A phenylalanine on a helix of the target, 6-carboxy-5,6,7,8-tetrahydropterin synthase from Pseudomonadota, formed a small nonpolar patch with a nearby glycine, valine and tyrosine. Around it lay a polar rim rich in glutamate and arginine.

The target sequence was: MFGLTVRDQMMVTHSLNGDVFGPAQKLHGTTYVVDVTFERHQLDKNDLIVEADLAVQLLREVLGEFDMQNLDERLEFEGRNTTTEFMAGVVFERMANAVRQGRLGDSGKGLSSLRVTLSGSQVVWATYHAGI

The starting binder, a 120-residue nanobody, was: EVQLVESGGGLVQPGGSLTLSCAASGFNLSFYPMAWYRQAPGKKRELVAGIASGGRTVYDDSVKGRFTISRDNAKNSVYLQMNSLRAEDTAVYYCARALSDFSESSVDVWGQGTLVTVSS

Computed backbone of the complex, before any changes:
Amino acid sequence: MFGLTVRDQMMVTHSLNGDVFGPAQKLHGTTYVVDVTFERHQLDKNDLIVEADLAVQLLREVLGEFDMQNLDERLEFEGRNTTTEFMAGVVFERMANAVRQGRLGDSGKGLSSLRVTLSGSQVVWATYHAGI
Amino acid sequence: EVQLVESGGGLVQPGGSLTLSCAASGFNLSFYPMAWYRQAPGKKRELVAGIASGGRTVYDDSVKGRFTISRDNAKNSVYLQMNSLRAEDTAVYYCARALSDFSESSVDVWGQGTLVTVSS
């Protein structure tokens, strides 16, 4: 399987609910480094996975929804903890929906799966990986 | 592929109960608000109930106290418990995936619908 990874980042503030989160229960800032890997079994007619400039632009647009925002204020996340794991799934779903809508052109139709990794620190990161 | 499949519709007498089920496939339901809509003959499709990804619910005034929406993220499913059914509840019921809120413009995936008929 072929994979192309694009990377960007977003800065958010949030708080997590529950004793297990310790200091993260207080409002704090997190910079997430976000890697999205586009995966396919066969290269397209140009021997590409997808057009890289389109993939970079799409990731920027998706992260732009959250960048510089307090995630606690978003109604869509009400009742959820915006953990690294959860946000990896959220970014995955935004990216997958955009791909299904044709935002990566005809070559994006040949993608089989996405892998999204969020790193909020240098030592721990979370991944969500699924078919599209 | 992304799909929503409703089940549980049927014929029921006034005052009766039904449970509608919606099985989701091709996506992780836990990231989305979900809703039930209904459309009676000759009427516009209207929101019946919505449930946010975190579990908060909203209801149309006509069904409050009689209908309960719930979700089971482990089964990738949404349910509508309908009690004290009335003739005006007769409609095709649609499961819906929403992107952010419960407005119809926020819905991007619809099921095919299940018919509920309330008559004596």

Residues are numbered sequentially along each chain, not by an antibody scheme. All complexes were modelled, so every binding outcome is a prediction and nothing was measured. Each mutant was made from, and compared with, the incumbent, meaning the best design so far.

The first mutant was Tyr32Thr/Gly54Asn. In the binder's CDR1, Tyr32 had rested against target Glu93 and hydrogen-bonded to it and Asn97, while Gly54 in CDR2 had grazed the target's Glu78–Arg80 loop. With both edits, the binder was predicted to bind far more loosely. No reliable pose emerged, and either the lost tyrosine bonds or crowding at the loop could have been responsible.

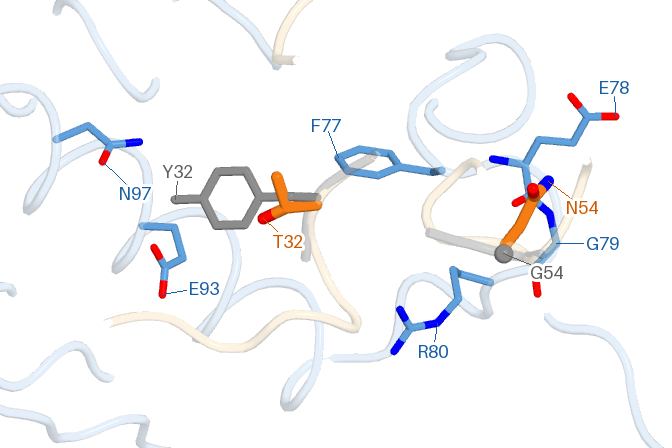
Tyr32Thr/Gly54Asn is overlaid on the earlier pose near target Glu78, Arg80, Glu93 and Asn97, with old side chains gray, new ones orange and target residues blue. In every panel, a dashed line is a polar contact in that particular model; the text goes by what most predictions agree on, which may be fewer bonds.

Ser30Ala/Gly54Arg changed the same glycine along with CDR1's Ser30, whose backbone had hydrogen-bonded to target Arg80. The pair was predicted to reduce affinity sharply. The binder could not be placed with confidence, perhaps because a long, positive side chain was unwelcome beside Arg80, though neither edit was isolated.

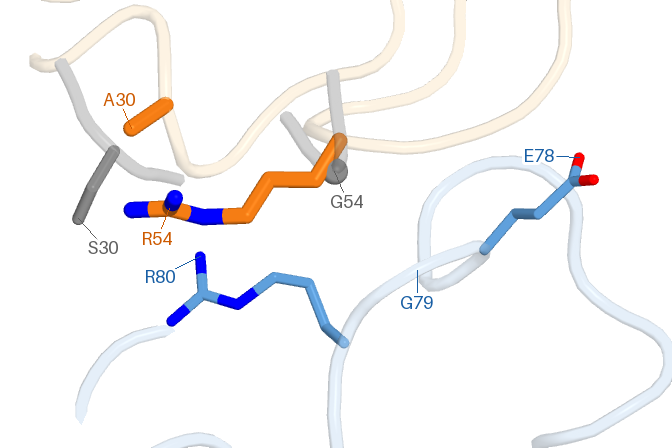
Ser30Ala/Gly54Arg is shown beside target Glu78, Gly79 and Arg80.

Phe31Arg replaced the CDR1 ring that had nestled among target Phe86, Gly89, Val90, Glu93 and Tyr128. Its computed affinity came out far behind the incumbent's, with no dependable pose. Burying a charge in this largely nonpolar patch probably cost more than any pairing with Glu93 could repay.

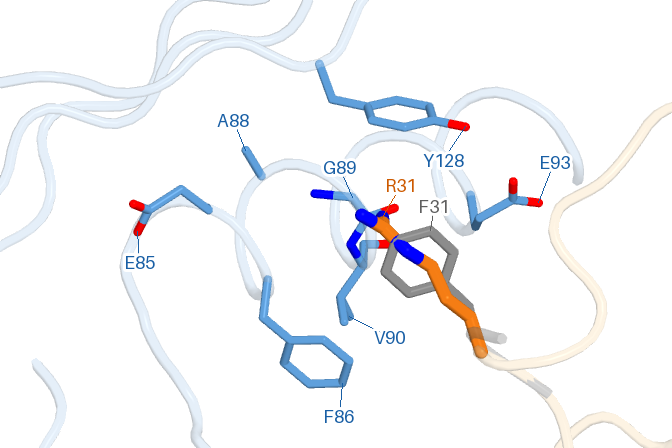
Phe31Arg is overlaid on the earlier pose among target Phe86, Gly89, Val90, Glu93 and Tyr128.

Asn28Phe/Ser53Asn altered two hydrogen-bonding residues: Asn28 in CDR1 had reached target Tyr128, and Ser53 in CDR2 the backbone of target Glu76. Expected affinity fell steeply. The binding geometry was uncertain, but larger side chains may have fitted poorly at either polar contact.

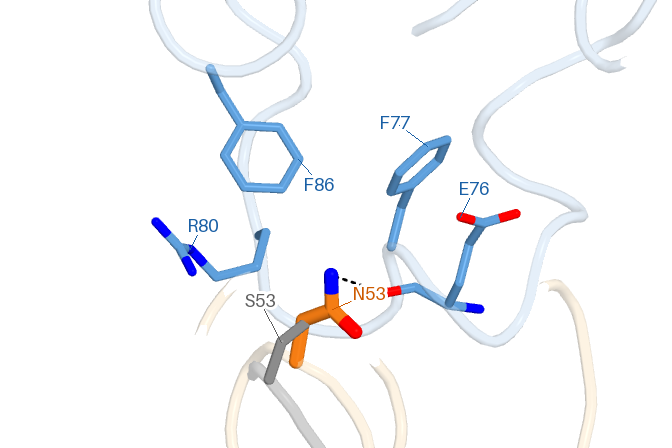
The Ser53Asn edit is shown with target Glu76, Phe77, Arg80 and Phe86.

Phe31Glu/Tyr32Ala removed both the ring on the nonpolar patch and the ring bonded to target Glu93 and Asn97. Introducing it greatly lowered modelled binding and left no convincing pose. Lost aromatic packing was a likely cause, possibly compounded by a new negative charge near Glu93.

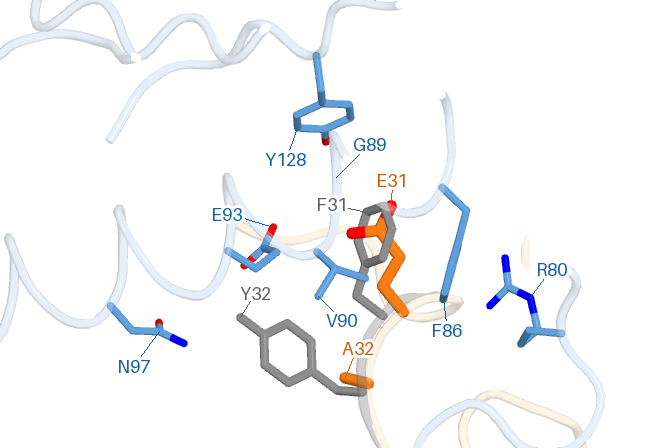
Phe31Glu/Tyr32Ala is overlaid on the earlier pose near target Phe86, Glu93, Asn97 and Tyr128.

Ser30Asp/Arg97Ser changed the serine beside target Arg80 and the binder's Arg97, in CDR3, which had hydrogen-bonded to the target's Asn97. This mutant was predicted to bind more loosely. Its placement was unresolved, but any attraction between aspartate and Arg80 apparently failed to offset what the edits cost.

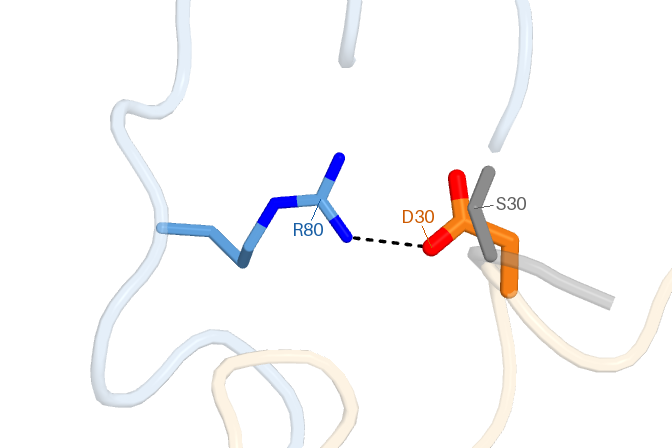
The Ser30Asp edit is shown next to target Arg80.

Ala52Phe enlarged a CDR2 residue that had made no lasting contact with the target. It was predicted to enhance affinity and became the incumbent. The ring lay against target Leu75, probably helping by burying nonpolar surface. Binder Ser53 also switched its hydrogen bond from target Glu76 to Arg80, and the backbone of binder Asn28 gained one to target Glu93.

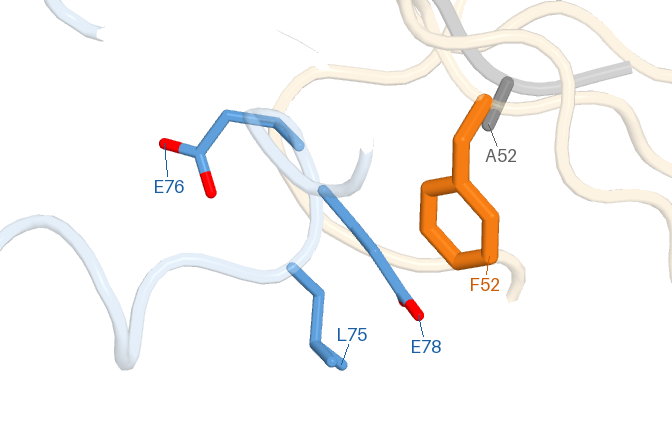
Ala52Phe is shown with target Leu75, Glu76 and Glu78.

Ser100Gly trimmed a CDR3 residue that had only brushed target Leu75 and Glu76. Its computed affinity came out ahead, and the edit was carried forward. Glycine touched those residues just as lightly, while binder Ser53 settled against target Arg80 and binder Arg97 lost its bond to target Asn97. These contacts did not clearly explain the gain.

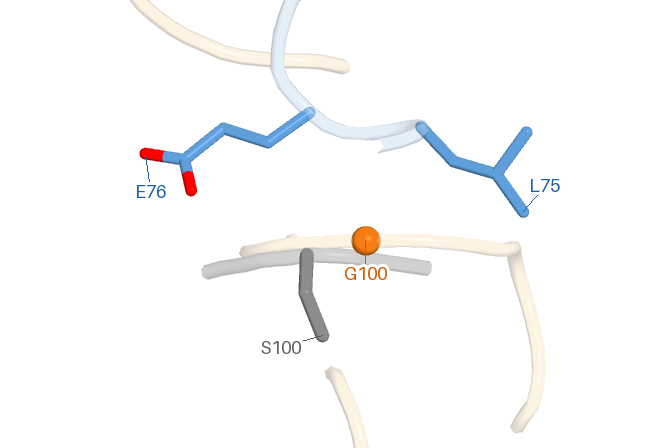
Ser100Gly is shown near target Leu75 and Glu76.

Pro33Leu/Gly100Tyr replaced that new glycine and CDR1's Pro33, which had leaned on target Glu76. Predicted affinity increased, and both edits joined the incumbent. Leu33 kept the proline's contact, while Tyr100 lay against target Glu65 and Glu76 and hydrogen-bonded to Glu65. Binder Arg97 regained its bond, and Ser53 lost its packing against target Arg80. The tyrosine's reach was a plausible benefit, although this mutant alone could not apportion credit.

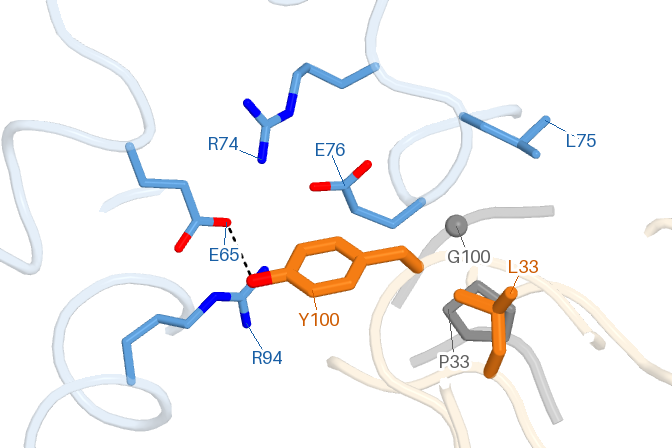
Pro33Leu/Gly100Tyr is shown with target Glu65, Arg74, Leu75, Glu76 and Arg94.

Ser53Phe/Gly54Ser returned to CDR2, where Ser53 had hydrogen-bonded to target Arg80 and Gly54 by now shared a backbone-to-backbone bond with target Glu78. The edits lowered modelled binding substantially. Phe53 met target Glu76, Phe77 and Phe86, and Ser54 bonded to the Glu78 backbone and touched Gly79. However, binder Ser30 lost its bond to Arg80 and Tyr100 its packing against Glu76, suggesting that the added bulk displaced more useful contacts.

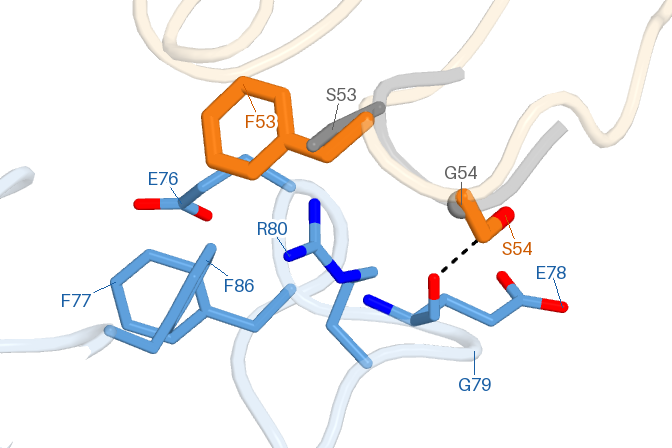
Ser53Phe/Gly54Ser is shown with target Glu76 through Arg80 and Phe86.

Phe31Ser/Tyr100Phe removed the ring on the nonpolar patch and the hydroxyl of the tyrosine bonded to target Glu65. The resulting binder was predicted to hold far more loosely, and it had no trustworthy pose. Vacating the patch may have been enough, so the hydroxyl's value remained unknown.

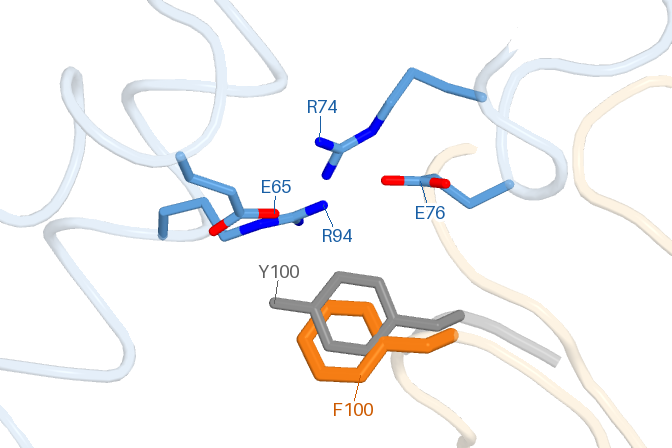
The Tyr100Phe edit is overlaid on the earlier pose near target Glu65, Arg74, Glu76 and Arg94.

Arg97Asn shortened the binder side chain that had bonded to target Asn97. It was predicted to reduce affinity. The new asparagine found no stable partner, and other contacts shifted: binder Tyr32 traded target Asn97 for Arg100, and binder Gly26 lost its backbone bond to that arginine. Fresh packing by binder Leu99 and Tyr100 apparently could not compensate, suggesting that Arg97's length helped keep this edge aligned.

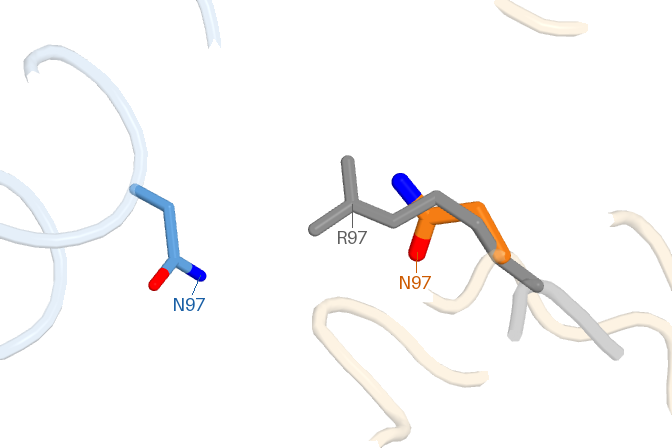
The binder's Arg97Asn is shown beside the target's Asn97.

Asn28Val replaced a residue that had bonded to target Tyr128 through its side chain and Glu93 through its backbone. Its computed affinity came out behind. Valine only skimmed both, while binder Phe31 slipped off Tyr128 and Tyr100 off target Glu76. The amide's hydrogen bond had probably helped seat CDR1.

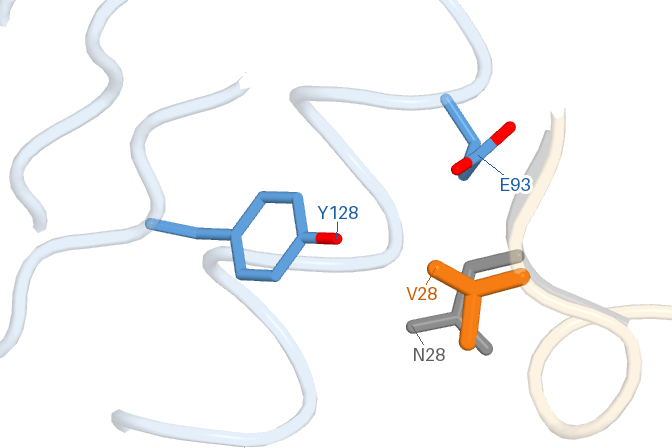
Asn28Val is shown with target Glu93 and Tyr128.

Gly54Phe/Tyr100Thr changed the glycine bonded to target Glu78 and the tyrosine spanning target Glu65 and Glu76. Expected affinity dropped sharply. Phe54 rested on target Gly79 and Arg80 without the backbone bond, Thr100 kept only Glu76, and binder Asn28 lost its bond to target Glu93. Any of these losses could have contributed.

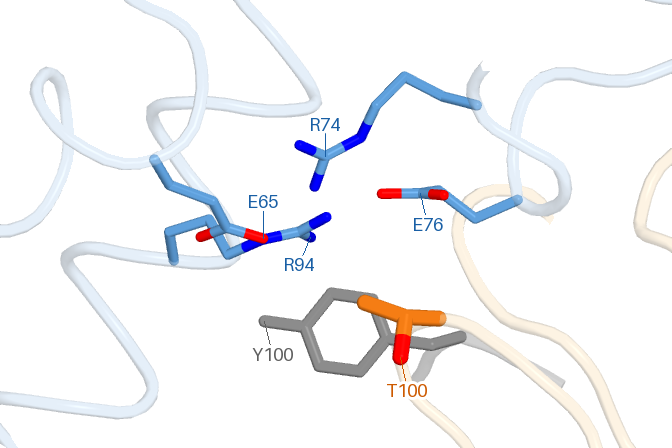
The Tyr100Thr edit is shown with target Glu65, Arg74, Glu76 and Arg94.

Tyr100Gly took the same tyrosine away from Glu65 and Glu76 while leaving binder Leu33 in place. Introducing it lowered predicted binding by a wide margin. Glycine merely grazed target Leu75 and Glu76, and no other contacts changed. This reversion isolated the tyrosine, implying that it had driven the gain from Pro33Leu/Gly100Tyr.

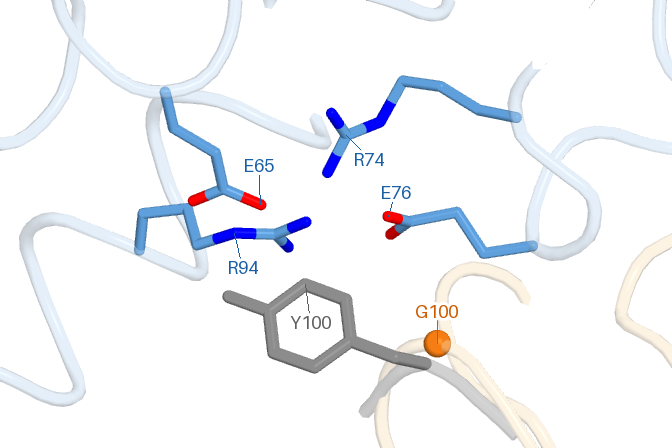
Tyr100Gly is shown near target Glu65, Arg74, Glu76 and Arg94.

Gly54Glu changed only the glycine paired with the backbone of target Glu78. The binder was predicted to bind far more weakly, with no settled pose. Repulsion from Glu78 was possible, but every mutant with a side chain here had fared poorly whatever its charge. Limited room, or a need for glycine's backbone flexibility, seemed the broader explanation.

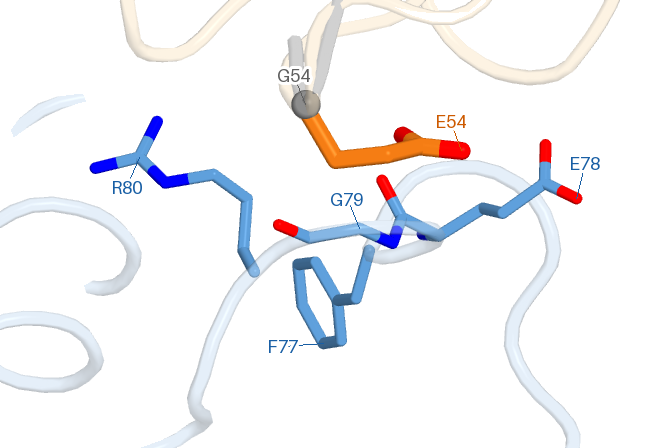
Gly54Glu is overlaid on the earlier pose beside target Phe77, Glu78, Gly79 and Arg80.

Tyr32Gly/Leu33Phe removed the side chain bonded to target Glu93 and Asn97 and enlarged the one touching target Glu76. It was predicted to reduce affinity greatly, and the binder's position was uncertain. The result matched the earlier losses of Tyr32, although that residue was never edited alone.

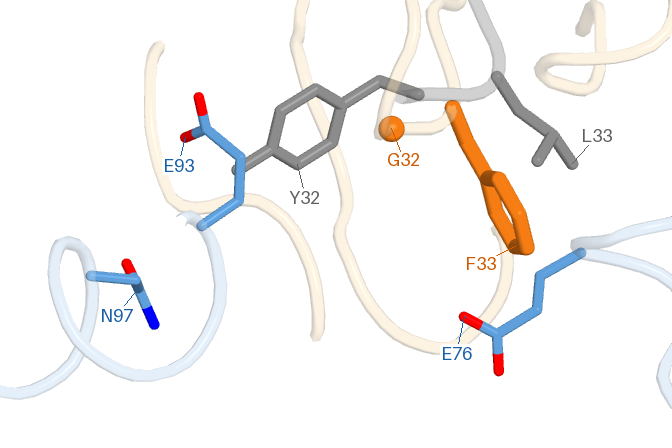
Tyr32Gly/Leu33Phe is shown with target Glu76, Glu93 and Asn97.

Ser30Lys replaced the serine whose backbone had bonded to target Arg80. Its computed affinity fell behind the incumbent's. Lysine made only glancing contact with target Arg80 and Phe86, and the bond disappeared. A long, positive side chain near arginine may have pushed the backbone out of position.

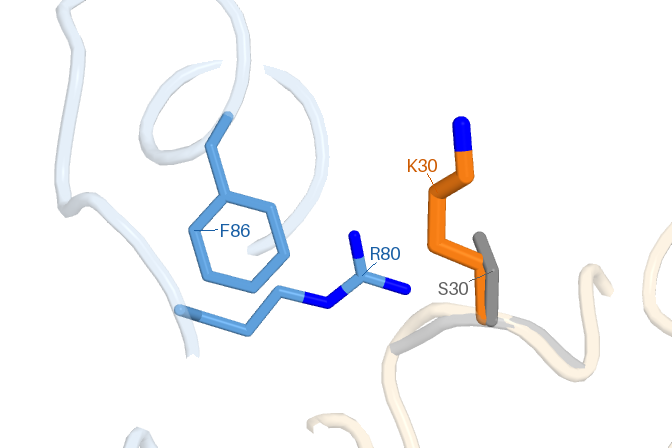
Ser30Lys is shown beside target Arg80 and Phe86.

The best design overall carried Pro33Leu/Ala52Phe/Ser100Tyr. Its interface was modelled with confidence, and it was predicted to bind far better than the starting nanobody.

Its sequence was: EVQLVESGGGLVQPGGSLTLSCAASGFNLSFYLMAWYRQAPGKKRELVAGIFSGGRTVYDDSVKGRFTISRDNAKNSVYLQMNSLRAEDTAVYYCARALYDFSESSVDVWGQGTLVTVSS

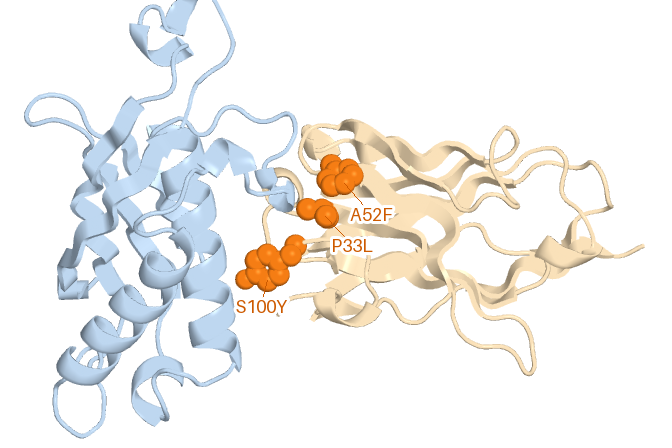
The whole final complex is shown with the target pale blue, the binder pale orange and side chains that differ from the start as orange spheres.

For this target, the predictions favored a binder with Phe31 on the nonpolar patch around target Phe86 and, less certainly, Tyr32 bonding to target Glu93 and Asn97. They rewarded aromatic residues where small ones had made little contact: Phe52 against target Leu75, and Tyr100 across target Glu65 and Glu76. Leucine at binder position 33 was accommodated, without evidence of a benefit of its own.

Along the polar rim, the predictions favored the binder's amide at 28, small serine at 30, long arginine at 97 and glycine at 54, and probably serine at 53. Binder Val2 and Gly26 against target Arg100, and the salt bridge from binder Arg56 to target Glu78, were retained but never tested. The changes to avoid, by these predictions, were charged or polar residues at 31, any side chain at 54, and added bulk that gained packing at the expense of existing hydrogen bonds.